# Building a nanobody interface on a copper chaperone

A binder for this site has to satisfy two kinds of chemistry at once. The target offers greasy side chains that favor contact away from water, and among them charged ones that need a partner of opposite charge. The target is the cytochrome c oxidase copper chaperone from Agaricomycotina, a small protein that helps deliver copper to the respiratory enzyme.

Target sequence: MSVVAKAGAPAAESCPMPAKNPLNPQGLKPCCACPQTKSERDDCFLRYDPSEAPSKCADVLQKHIACMRSYGFDV

The binder is a nanobody, a single antibody domain that usually grips its target through three loops, CDR1, CDR2 and CDR3. Residues are numbered sequentially along each chain.

Starting binder: QVQLVESGGGLVQPGGSLRLSCAASGFTFEEYMMYWVRQAPGKGPEWLSHMVDSSDYTKYTDSVKGRFTISRDNAKNTLYLQMNSLKPDDTAVYYCVAFNLFHPELKYWGQGTQVTVSS

Modelled complex:
Amino acid sequence: MSVVAKAGAPAAESCPMPAKNPLNPQGLKPCCACPQTKSERDDCFLRYDPSEAPSKCADVLQKHIACMRSYGFDV
Amino acid sequence: QVQLVESGGGLVQPGGSLRLSCAASGFTFEEYMMYWVRQAPGKGPEWLSHMVDSSDYTKYTDSVKGRFTISRDNAKNTLYLQMNSLKPDDTAVYYCVAFNLFHPELKYWGQGTQVTVSS
């Protein structure tokens, strides 16, 4: 049985992970693809209140988004 | 489609305990940072506790540290707040808040659950 993997949404209840792609041949999950930038984002978001965190953590968030996009995640 | 529904509030005596639940639906629970916030009458919101996606990243404000415990069950898409040693000063509406970790402008609030601590 051949499987053609496309970016497609399974049922909403399962909240799909991004499909495997050439930028992510190992099939890393979003939680695992960019651990360094994820840690920096999470540490910053823990430091600031939710009203402040989006502005105070904008730079570290953009670095994590860029890393995730380099793996083909649609973030 | 996103929903956050708090439950478990009520009237309790000082020194008592309550456990609040926040049932989440309509989003990938692990992509959201979850918060508990309360608002007492005549006061601004107080951010009590939060946790990032899975486990090791929890934080508490000083006023509740040691008395309140945040936890989440990702299989049930549910956030919890265990409240022990309740004081009259804990009387407030308690809200569950979710922030998308990649798009933090996307935030959702529940309707709130009233907690009243009184003799």
């Amino acid at each position: 049985m051949s499987v053609v993997a496309k970016a497609g949404a399974p049922a909403a209840e399962s909240c799909p992970m991004p499909a495997k792609n050439p930028l992510n041949p190992q099939g890393l999950k979003p939680c695992c693809a960019c651990p360094q930038t994820k840690s920096e984002r999470d540490d910053c978001f823990l430091r600031y209140d939710p009203s402040e965190a989006p502005s105070k953590c904008a730079d570290v968030l953009q670095k994590h988004i860029a890393c995730m996009r380099s793996y083909g995640f649609d973030v | 489609q996103v929903q956050l529904v708090e439950s478990g509030g009520g009237l309790v005596q000082p020194g008592g305990s309550l456990r609040l639940s926040c049932a989440a639906s309509g989003f990938t629970f692990e992509e959201y940072m979850m918060y508990w916030v309360r608002q007492a009458p005549g006061k601004g919101p107080e951010w009590l506790s939060h946790m990032v996606d899975s486990s090791d990243y929890t934080k508490y404000t000083d006023s509740v540290k040691g008395r309140f415990t945040i936890s989440r069950d990702n299989a049930k898409n549910t956030l919890y707040l265990q409240m022990n040693s309740l004081k009259p000063d804990d009387t407030a509406v308690y809200y569950c808040v979710a922030f998308n970790l990649f798009h933090p402008e996307l935030k959702y609030w529940g309707q709130g659950t009233q907690v009243t601590v009184s003799s």

On the target, F45, L46, L61 and I65 supply much of the grease, P50 and P54 add nonpolar surface, and K38, R41, D42 and D43 carry charge. The starting binder has no confidently modelled pose, so its contacts are unknown. Every structure here is modelled, and every effect on binding is a computed interface score, not a laboratory result.

## 1. Positions 52 and 57

The first variant carries two CDR2 mutations, V to I at position 52 and Y to K at position 57. As a result, predicted affinity increases greatly, and this variant becomes the current lead. I52 now rests against D42 and L46 of the target, while K57 lightly touches D43 and L46. Isoleucine's extra carbon probably suits greasy L46, though the two mutations came together and neither can claim the gain.

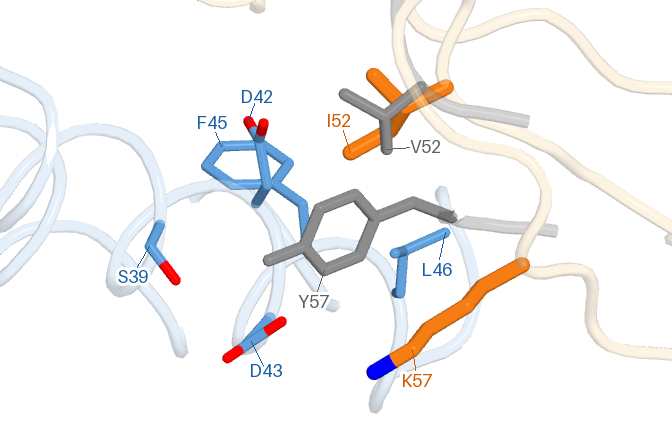
V52I and Y57K near target residues S39, D42, D43, F45 and L46, with the old side chains in gray, the new ones in orange and the target in blue. In every panel, a dashed line is a polar contact in that particular model; only those that persist from model to model count as bonds in the text.

## 2. Positions 29, 52, 55 and 101

This variant combines F to Y at position 29 (CDR1), I to L at 52 and S to T at 55 (both CDR2), and L to F at 101 (CDR3). Under these mutations, predicted affinity for the target goes down sharply, so the current lead stays. Y29, like F29, has no steady contact. L52 keeps the contacts of I52 with D42 and L46, T55 trades a light touch on L46 for one on D42, and F101 keeps R41 and F45 while adding L61. The pose shifts, and P104 of the binder loses P54. These contacts don't clearly explain so large a drop.

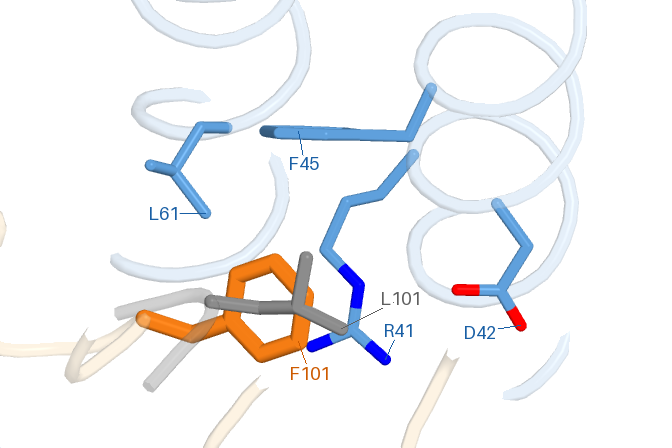
L101F near target residues R41, D42, F45 and L61.

## 3. Positions 55, 99, 102 and 104

Here S becomes G at position 55 in CDR2, and three CDR3 residues change: F to Y at 99, F to M at 102 and P to Y at 104. The variant is likely a much poorer binder than the current lead, which is kept. G55 loses the light touch on L46, and Y99 loses F45. F102 had covered H64, I65, M68 and V75, but M102 keeps only V75. P104 had touched P54 and L61, and Y104 keeps only L61. The pose also shifts, breaking a salt bridge between the binder's E31 and the target's R41. The shrinking nonpolar contact probably contributes, but the four mutations can't be separated.

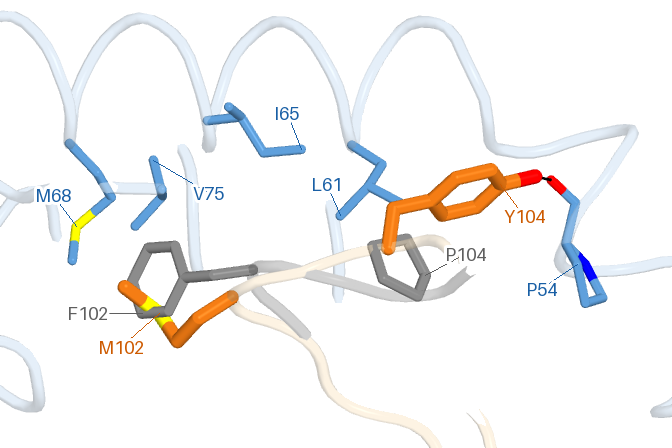
F102M and P104Y near target residues P54, L61, I65, M68 and V75, with the old binder laid onto the new pose.

## 4. Positions 29 and 99

Two phenylalanines change: F to M at position 29 in CDR1 and F to Q at position 99 in CDR3. Probably, this pair leaves the binder holding the target about as tightly, and the current lead is retained. M29, like F29, has no steady contact. Q99 gives up F45 for light touches on P50 and P54. Elsewhere, K57 gains a salt bridge with D43 and P104 reaches F45, while H50 loses P50. The new charge pairing may offset the lost aromatic contact.

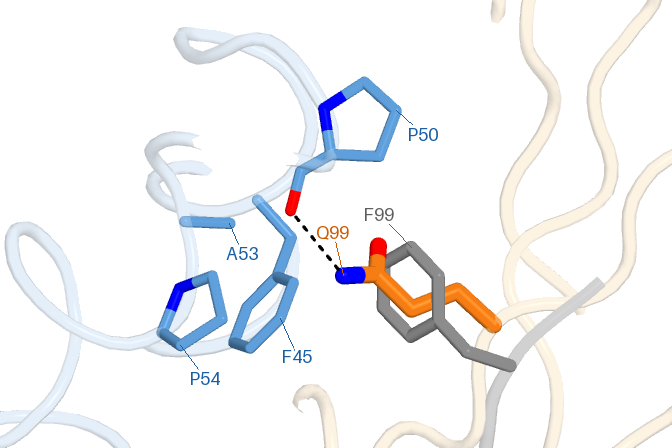
F99Q near target residues F45, P50, A53 and P54, with the old binder laid onto the new pose.

## 5. Positions 31, 35, 101 and 102

This variant changes E to P at position 31 and Y to R at 35 in CDR1, plus L to Y at 101 and F to Y at 102 in CDR3. As a result, predicted affinity decreases sharply, and the current lead stands. In that lead, E31 pairs with R41, Y35 lies against P50, L101 touches R41 and F45, and F102 covers H64, I65, M68 and V75. The variant has no reliable modelled pose, so its replacement contacts can't be read, and the contacts don't show which mutation matters most.

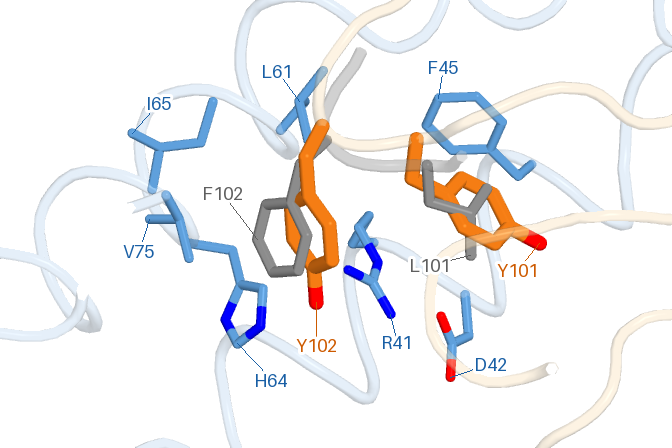
L101Y and F102Y near target residues R41, D42, F45, L61, H64, I65 and V75, with the variant laid onto the earlier design's pose.

## 6. Positions 33, 99, 100 and 107

The mutations are M to V at position 33 in CDR1, and F to Q at 99, N to H at 100 and K to V at 107 in CDR3. Under them, predicted affinity for the target goes up, and all four join the current lead. V33 still touches F45, as M33 did. Q99 exchanges F45 for P50, where its side chain also hydrogen-bonds to the backbone. H100, like N100, has no steady contact, and V107 brushes P50 where K107 brushed P54.

The pose shifts too. K57 gains a salt bridge with D43, K59 reaches L46, and H50 swaps its contact with P50 for a hydrogen bond to the backbone of F45. E31 loses its salt bridge with R41. The added polar pairings probably help, though no single mutation is isolated.

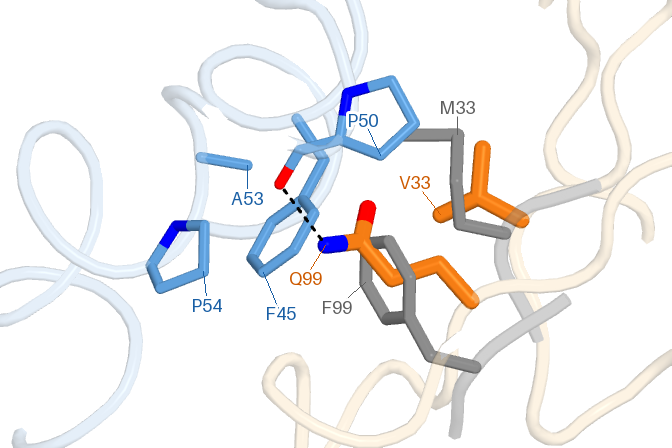
M33V and F99Q near target residues F45, P50, A53 and P54.

## 7. Positions 35, 50, 55 and 99

This variant has Y to T at position 35 in CDR1, H to W at 50 and S to N at 55 in CDR2, and Q to F at 99 in CDR3. It is likely a poorer binder than the current lead, which is kept. T35 still touches P50. W50 keeps the hydrogen bonds of H50 to the backbones of F45 and L46, and spreads from L46 onto Y48, D49 and P50. N55, however, loses the hydrogen bond and packing that S55 made with D42. F99 stays on P50 but can't replace glutamine's side-chain hydrogen bond. As the pose shifts, K57 pairs with D42 instead of D43 and sits near like-charged K38. The lost polar contacts probably outweigh tryptophan's wider coverage.

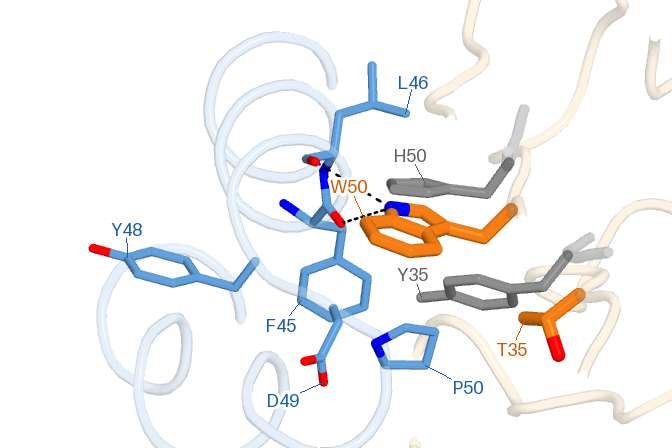
Y35T and H50W near target residues F45, L46, Y48, D49 and P50.

## 8. Positions 52, 54, 57 and 99

Three CDR2 mutations, I to V at position 52, S to D at 54 and K to R at 57, join Q to E at position 99 in CDR3. Probably, they leave the binder holding the target much less tightly, so the current lead remains. There, I52 covers D42 and L46, and the backbone of S54 hydrogen-bonds to K38. K57 hydrogen-bonds to S39, pairs with D43 and touches L46, while Q99 holds P50. The variant's pose is too uncertain to show what replaces these. One possible factor is the negative charge that E99 brings where a neutral side chain had fitted.

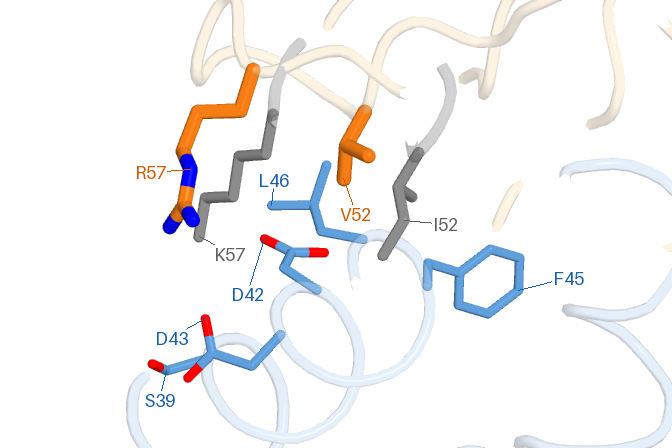
I52V and K57R near target residues S39, D42, D43, F45 and L46.

## 9. Positions 57, 58, 102 and 107

Here K becomes F at position 57 and T becomes W at 58 in CDR2, while F becomes E at 102 and V becomes L at 107 in CDR3. As a result, predicted affinity decreases sharply, and the current lead is unchanged. In the lead, K57 bonds with S39 and D43, T58 lightly touches L46, F102 covers H64, I65, M68 and V75, and V107 brushes P50. No trustworthy pose emerges for the variant. F57 has no charge to offer D43, which may be part of the problem.

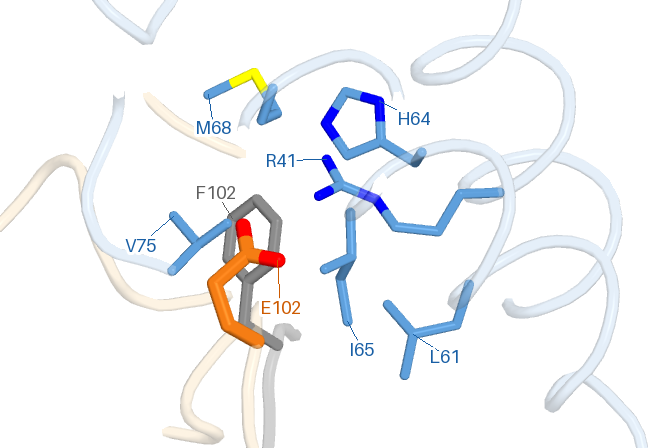
F102E near target residues R41, L61, H64, I65, M68 and V75.

## 10. Positions 53, 55, 57 and 99

This variant carries D to S at position 53, S to D at 55 and K to R at 57, all in CDR2, and Q to L at 99 in CDR3. Under these mutations, predicted affinity for the target goes down sharply, and the current lead holds its place. S53, like D53, has no steady contact. D55 loses the hydrogen bond of S55 to D42 and puts a second negative charge beside it. R57 pairs with both D42 and D43 and still touches L46, but no longer bonds to S39. L99 covers F45 and P50 without the hydrogen bond of Q99, while S54 gains one to K38. Repulsion between D55 and D42 is a likely contributor.

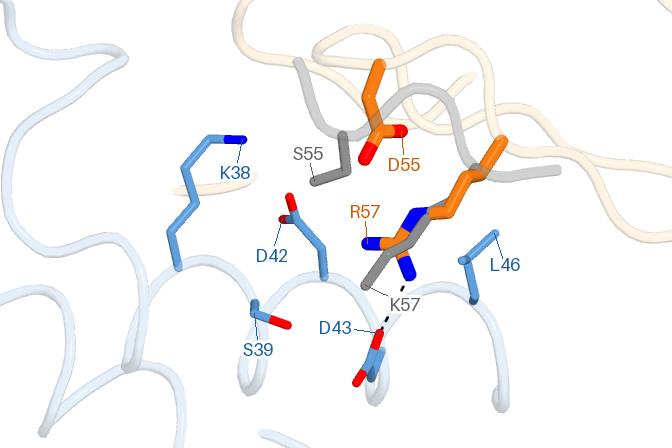
S55D and K57R near target residues K38, S39, D42, D43 and L46.

## 11. Positions 35, 54, 102 and 104

The mutations are Y to S at position 35 in CDR1, S to T at 54 in CDR2, and F to L at 102 and P to H at 104 in CDR3. The variant is likely a far poorer binder than the current lead, which carries on. In the lead, Y35 lies on P50, the backbone of S54 bonds to K38, F102 covers H64, I65, M68 and V75, and P104 sits among F45, P54 and L61. The variant can't be placed with confidence. Histidine is more polar than proline, so H104 may suit that greasy setting poorly.

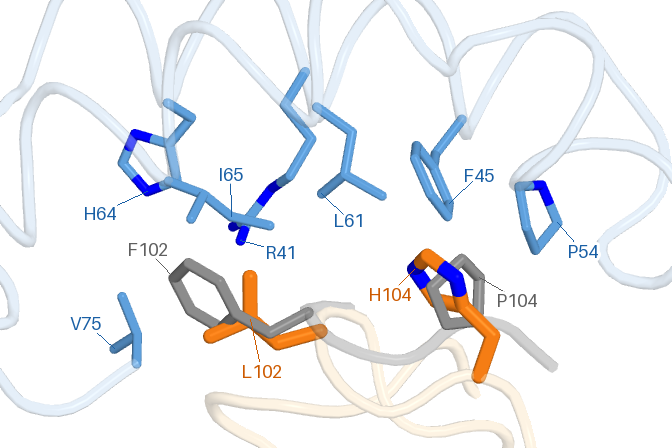
F102L and P104H near target residues R41, F45, P54, L61, H64, I65 and V75.

## 12. Positions 59 and 104

Two mutations to isoleucine are paired: K to I at position 59 in CDR2 and P to I at 104 in CDR3. Probably, they leave the binder holding the target much less tightly, and the current lead survives. I104 keeps all the contacts of P104 with F45, P54 and L61. I59 stays on L46 but can't make lysine's side-chain hydrogen bond to the backbone of R47. With the shifted pose, H50 also loses its bond to the backbone of F45, and Q99 its bond to that of P50, although F102 gains R41. Lost hydrogen bonding is the likeliest reason.

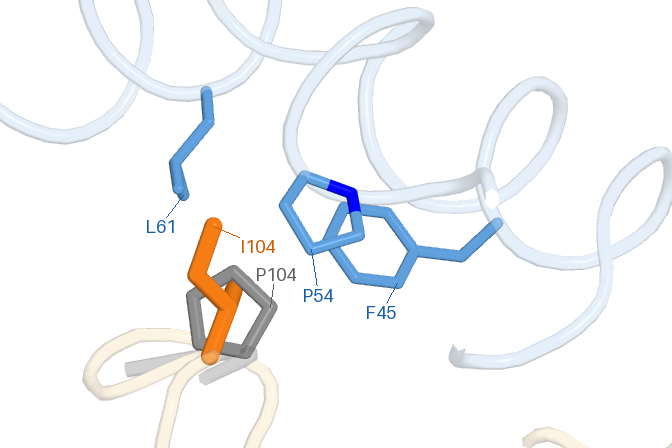
P104I near target residues F45, P54 and L61, with the old binder laid onto the new pose.

## 13. Positions 50 and 102

This variant joins H to W at position 50 in CDR2 with F to D at position 102 in CDR3. As a result, predicted affinity roughly holds, and the current lead is retained. W50 stays on L46 and hydrogen-bonds to the backbone of Y48, in place of histidine's bonds to F45 and L46. D102 abandons the patch of H64, I65, M68 and V75 but forms a salt bridge with R41. K59 moves its hydrogen bond from the backbone of R47 to that of L46, and V33 loses F45. The new charge pair may compensate for the lost greasy contact.

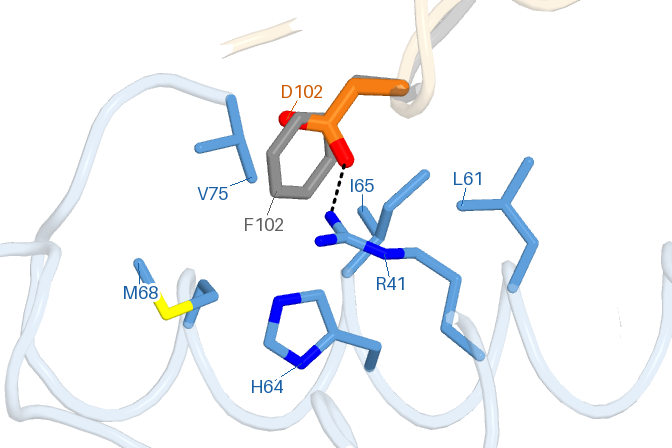
F102D near target residues R41, L61, H64, I65, M68 and V75.

## 14. Positions 52 and 99

Here I becomes V at position 52 in CDR2 and Q becomes W at position 99 in CDR3. Under this pair, predicted affinity for the target goes down sharply, leaving the current lead in place. The lead's I52 covers D42 and L46, and its Q99 touches and hydrogen-bonds to P50. The variant has no dependable pose to compare. W99 is far bulkier than glutamine and may not fit the same space, but the change at 52 came with it.

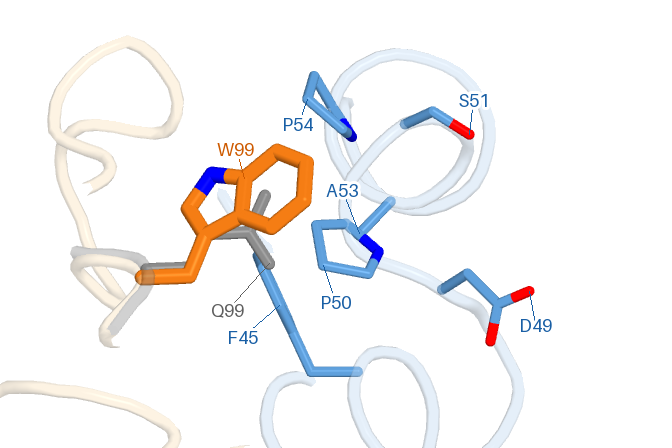
Q99W near target residues F45, D49, P50, S51, A53 and P54, with the variant laid onto the earlier design's pose.

## 15. Positions 33 and 101

The mutations are V to A at position 33 in CDR1 and L to N at position 101 in CDR3. The variant is likely a poorer binder than the current lead, which stays. A33, with a smaller side chain, only grazes F45. N101 keeps R41, adding a hydrogen bond from its own backbone, but loses F45. Both mutations thin the greasy contact around F45, which probably accounts for some of the drop.

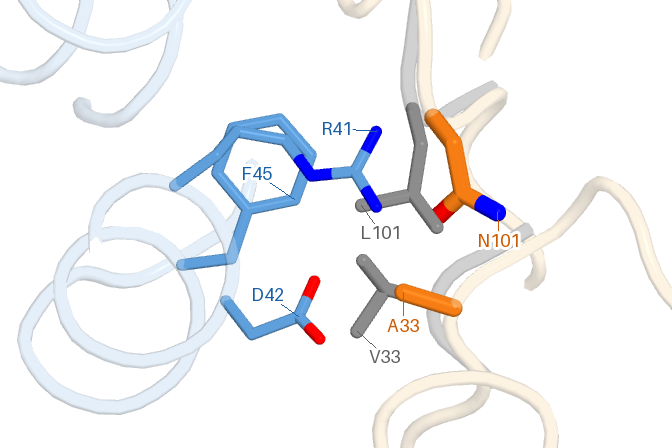
V33A and L101N near target residues R41, D42 and F45.

## 16. Positions 55, 59, 101 and 102

This variant has S to R at position 55 and K to R at 59 in CDR2, with L to V at 101 and F to D at 102 in CDR3. Probably, these mutations leave the binder holding the target much less tightly, and the current lead continues. R55 loses D42. R59 keeps L46 and the hydrogen bond to the backbone of R47, and adds packing on R47 and a salt bridge with D49. V101 keeps R41 but loses F45, and D102 trades its greasy patch for a salt bridge with R41. The added charge pairs evidently don't make up for what is lost in the model, perhaps partly because shorter V101 misses F45.

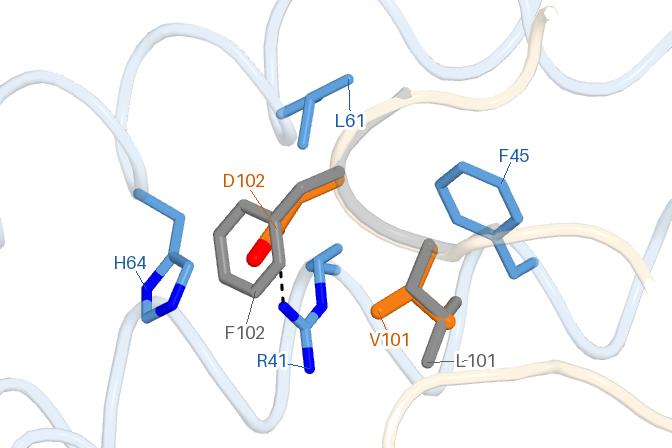
L101V and F102D near target residues R41, F45, L61 and H64, with the old binder laid onto the new pose.

## 17. Positions 35 and 104

Y becomes R at position 35 in CDR1, and P becomes L at position 104 in CDR3. As a result, predicted affinity decreases, and the current lead is not replaced. R35 touches D49 and P50 and hydrogen-bonds to the backbones of F45 and Y48. L104 keeps F45, P54 and L61. But H50 loses its bond to the backbone of L46, K59 its bond to R47, and Q99 its bond to P50. The new bonds probably don't repay those three losses.

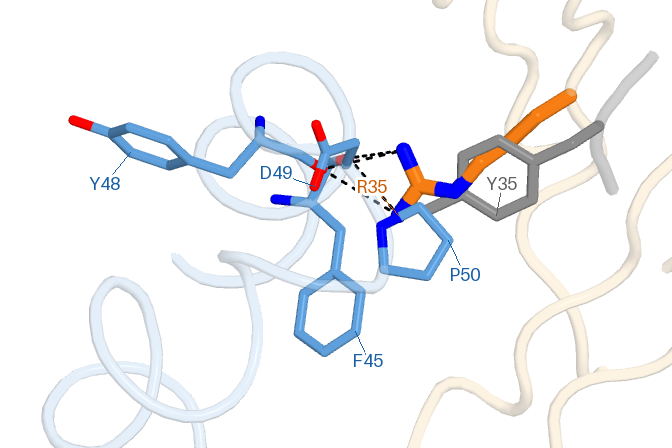
Y35R near target residues F45, Y48, D49 and P50.

## The final design

The variant from section 6 is the overall best, predicted to bind far better than the starting design. It carries V52I, Y57K, M33V, F99Q, N100H and K107V, and its modelled interface is only moderately confident.

Final binder: QVQLVESGGGLVQPGGSLRLSCAASGFTFEEYVMYWVRQAPGKGPEWLSHMIDSSDKTKYTDSVKGRFTISRDNAKNTLYLQMNSLKPDDTAVYYCVAQHLFHPELVYWGQGTQVTVSS

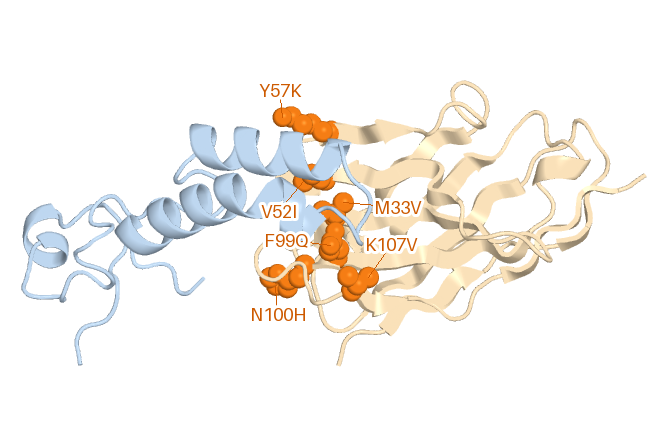
The whole final complex, with the target in pale blue, the binder in pale orange and the side chains that differ from the start as orange spheres.

## What this target wants from a binder

The predictions favor a greasy core with polar contacts around it. Position 52 wants isoleucine against L46; valine and leucine appear only in poorer variants, always beside other mutations. Leucine at 101 and proline at 104 suit the surface around F45, and every replacement tried there sits in a poorer variant. Valine at 33 also serves F45, while alanine reaches it less well.

Around that core, position 57 favors lysine, which can pair with D43. Arginine keeps the charge but appears only in poorer combinations. Lysine at 59 and histidine at 50 supply side-chain hydrogen bonds to the target's backbone, though tryptophan at 50 is tolerated in one pairing. Glutamine at 99 does best when it bonds to the backbone of P50. Small, neutral serine at 55 suits D42, and an acid there invites repulsion. Tyrosine at 35 belongs against P50.

Position 102 is less settled. Phenylalanine covers the patch from H64 to V75, yet aspartate roughly holds its own in one variant by pairing with R41, and fails in another with different partners. What to avoid, then, is giving up hydrogen bonds for extra bulk, or placing negative charge beside D42. Since most mutations were tested together, these are leanings, not rules.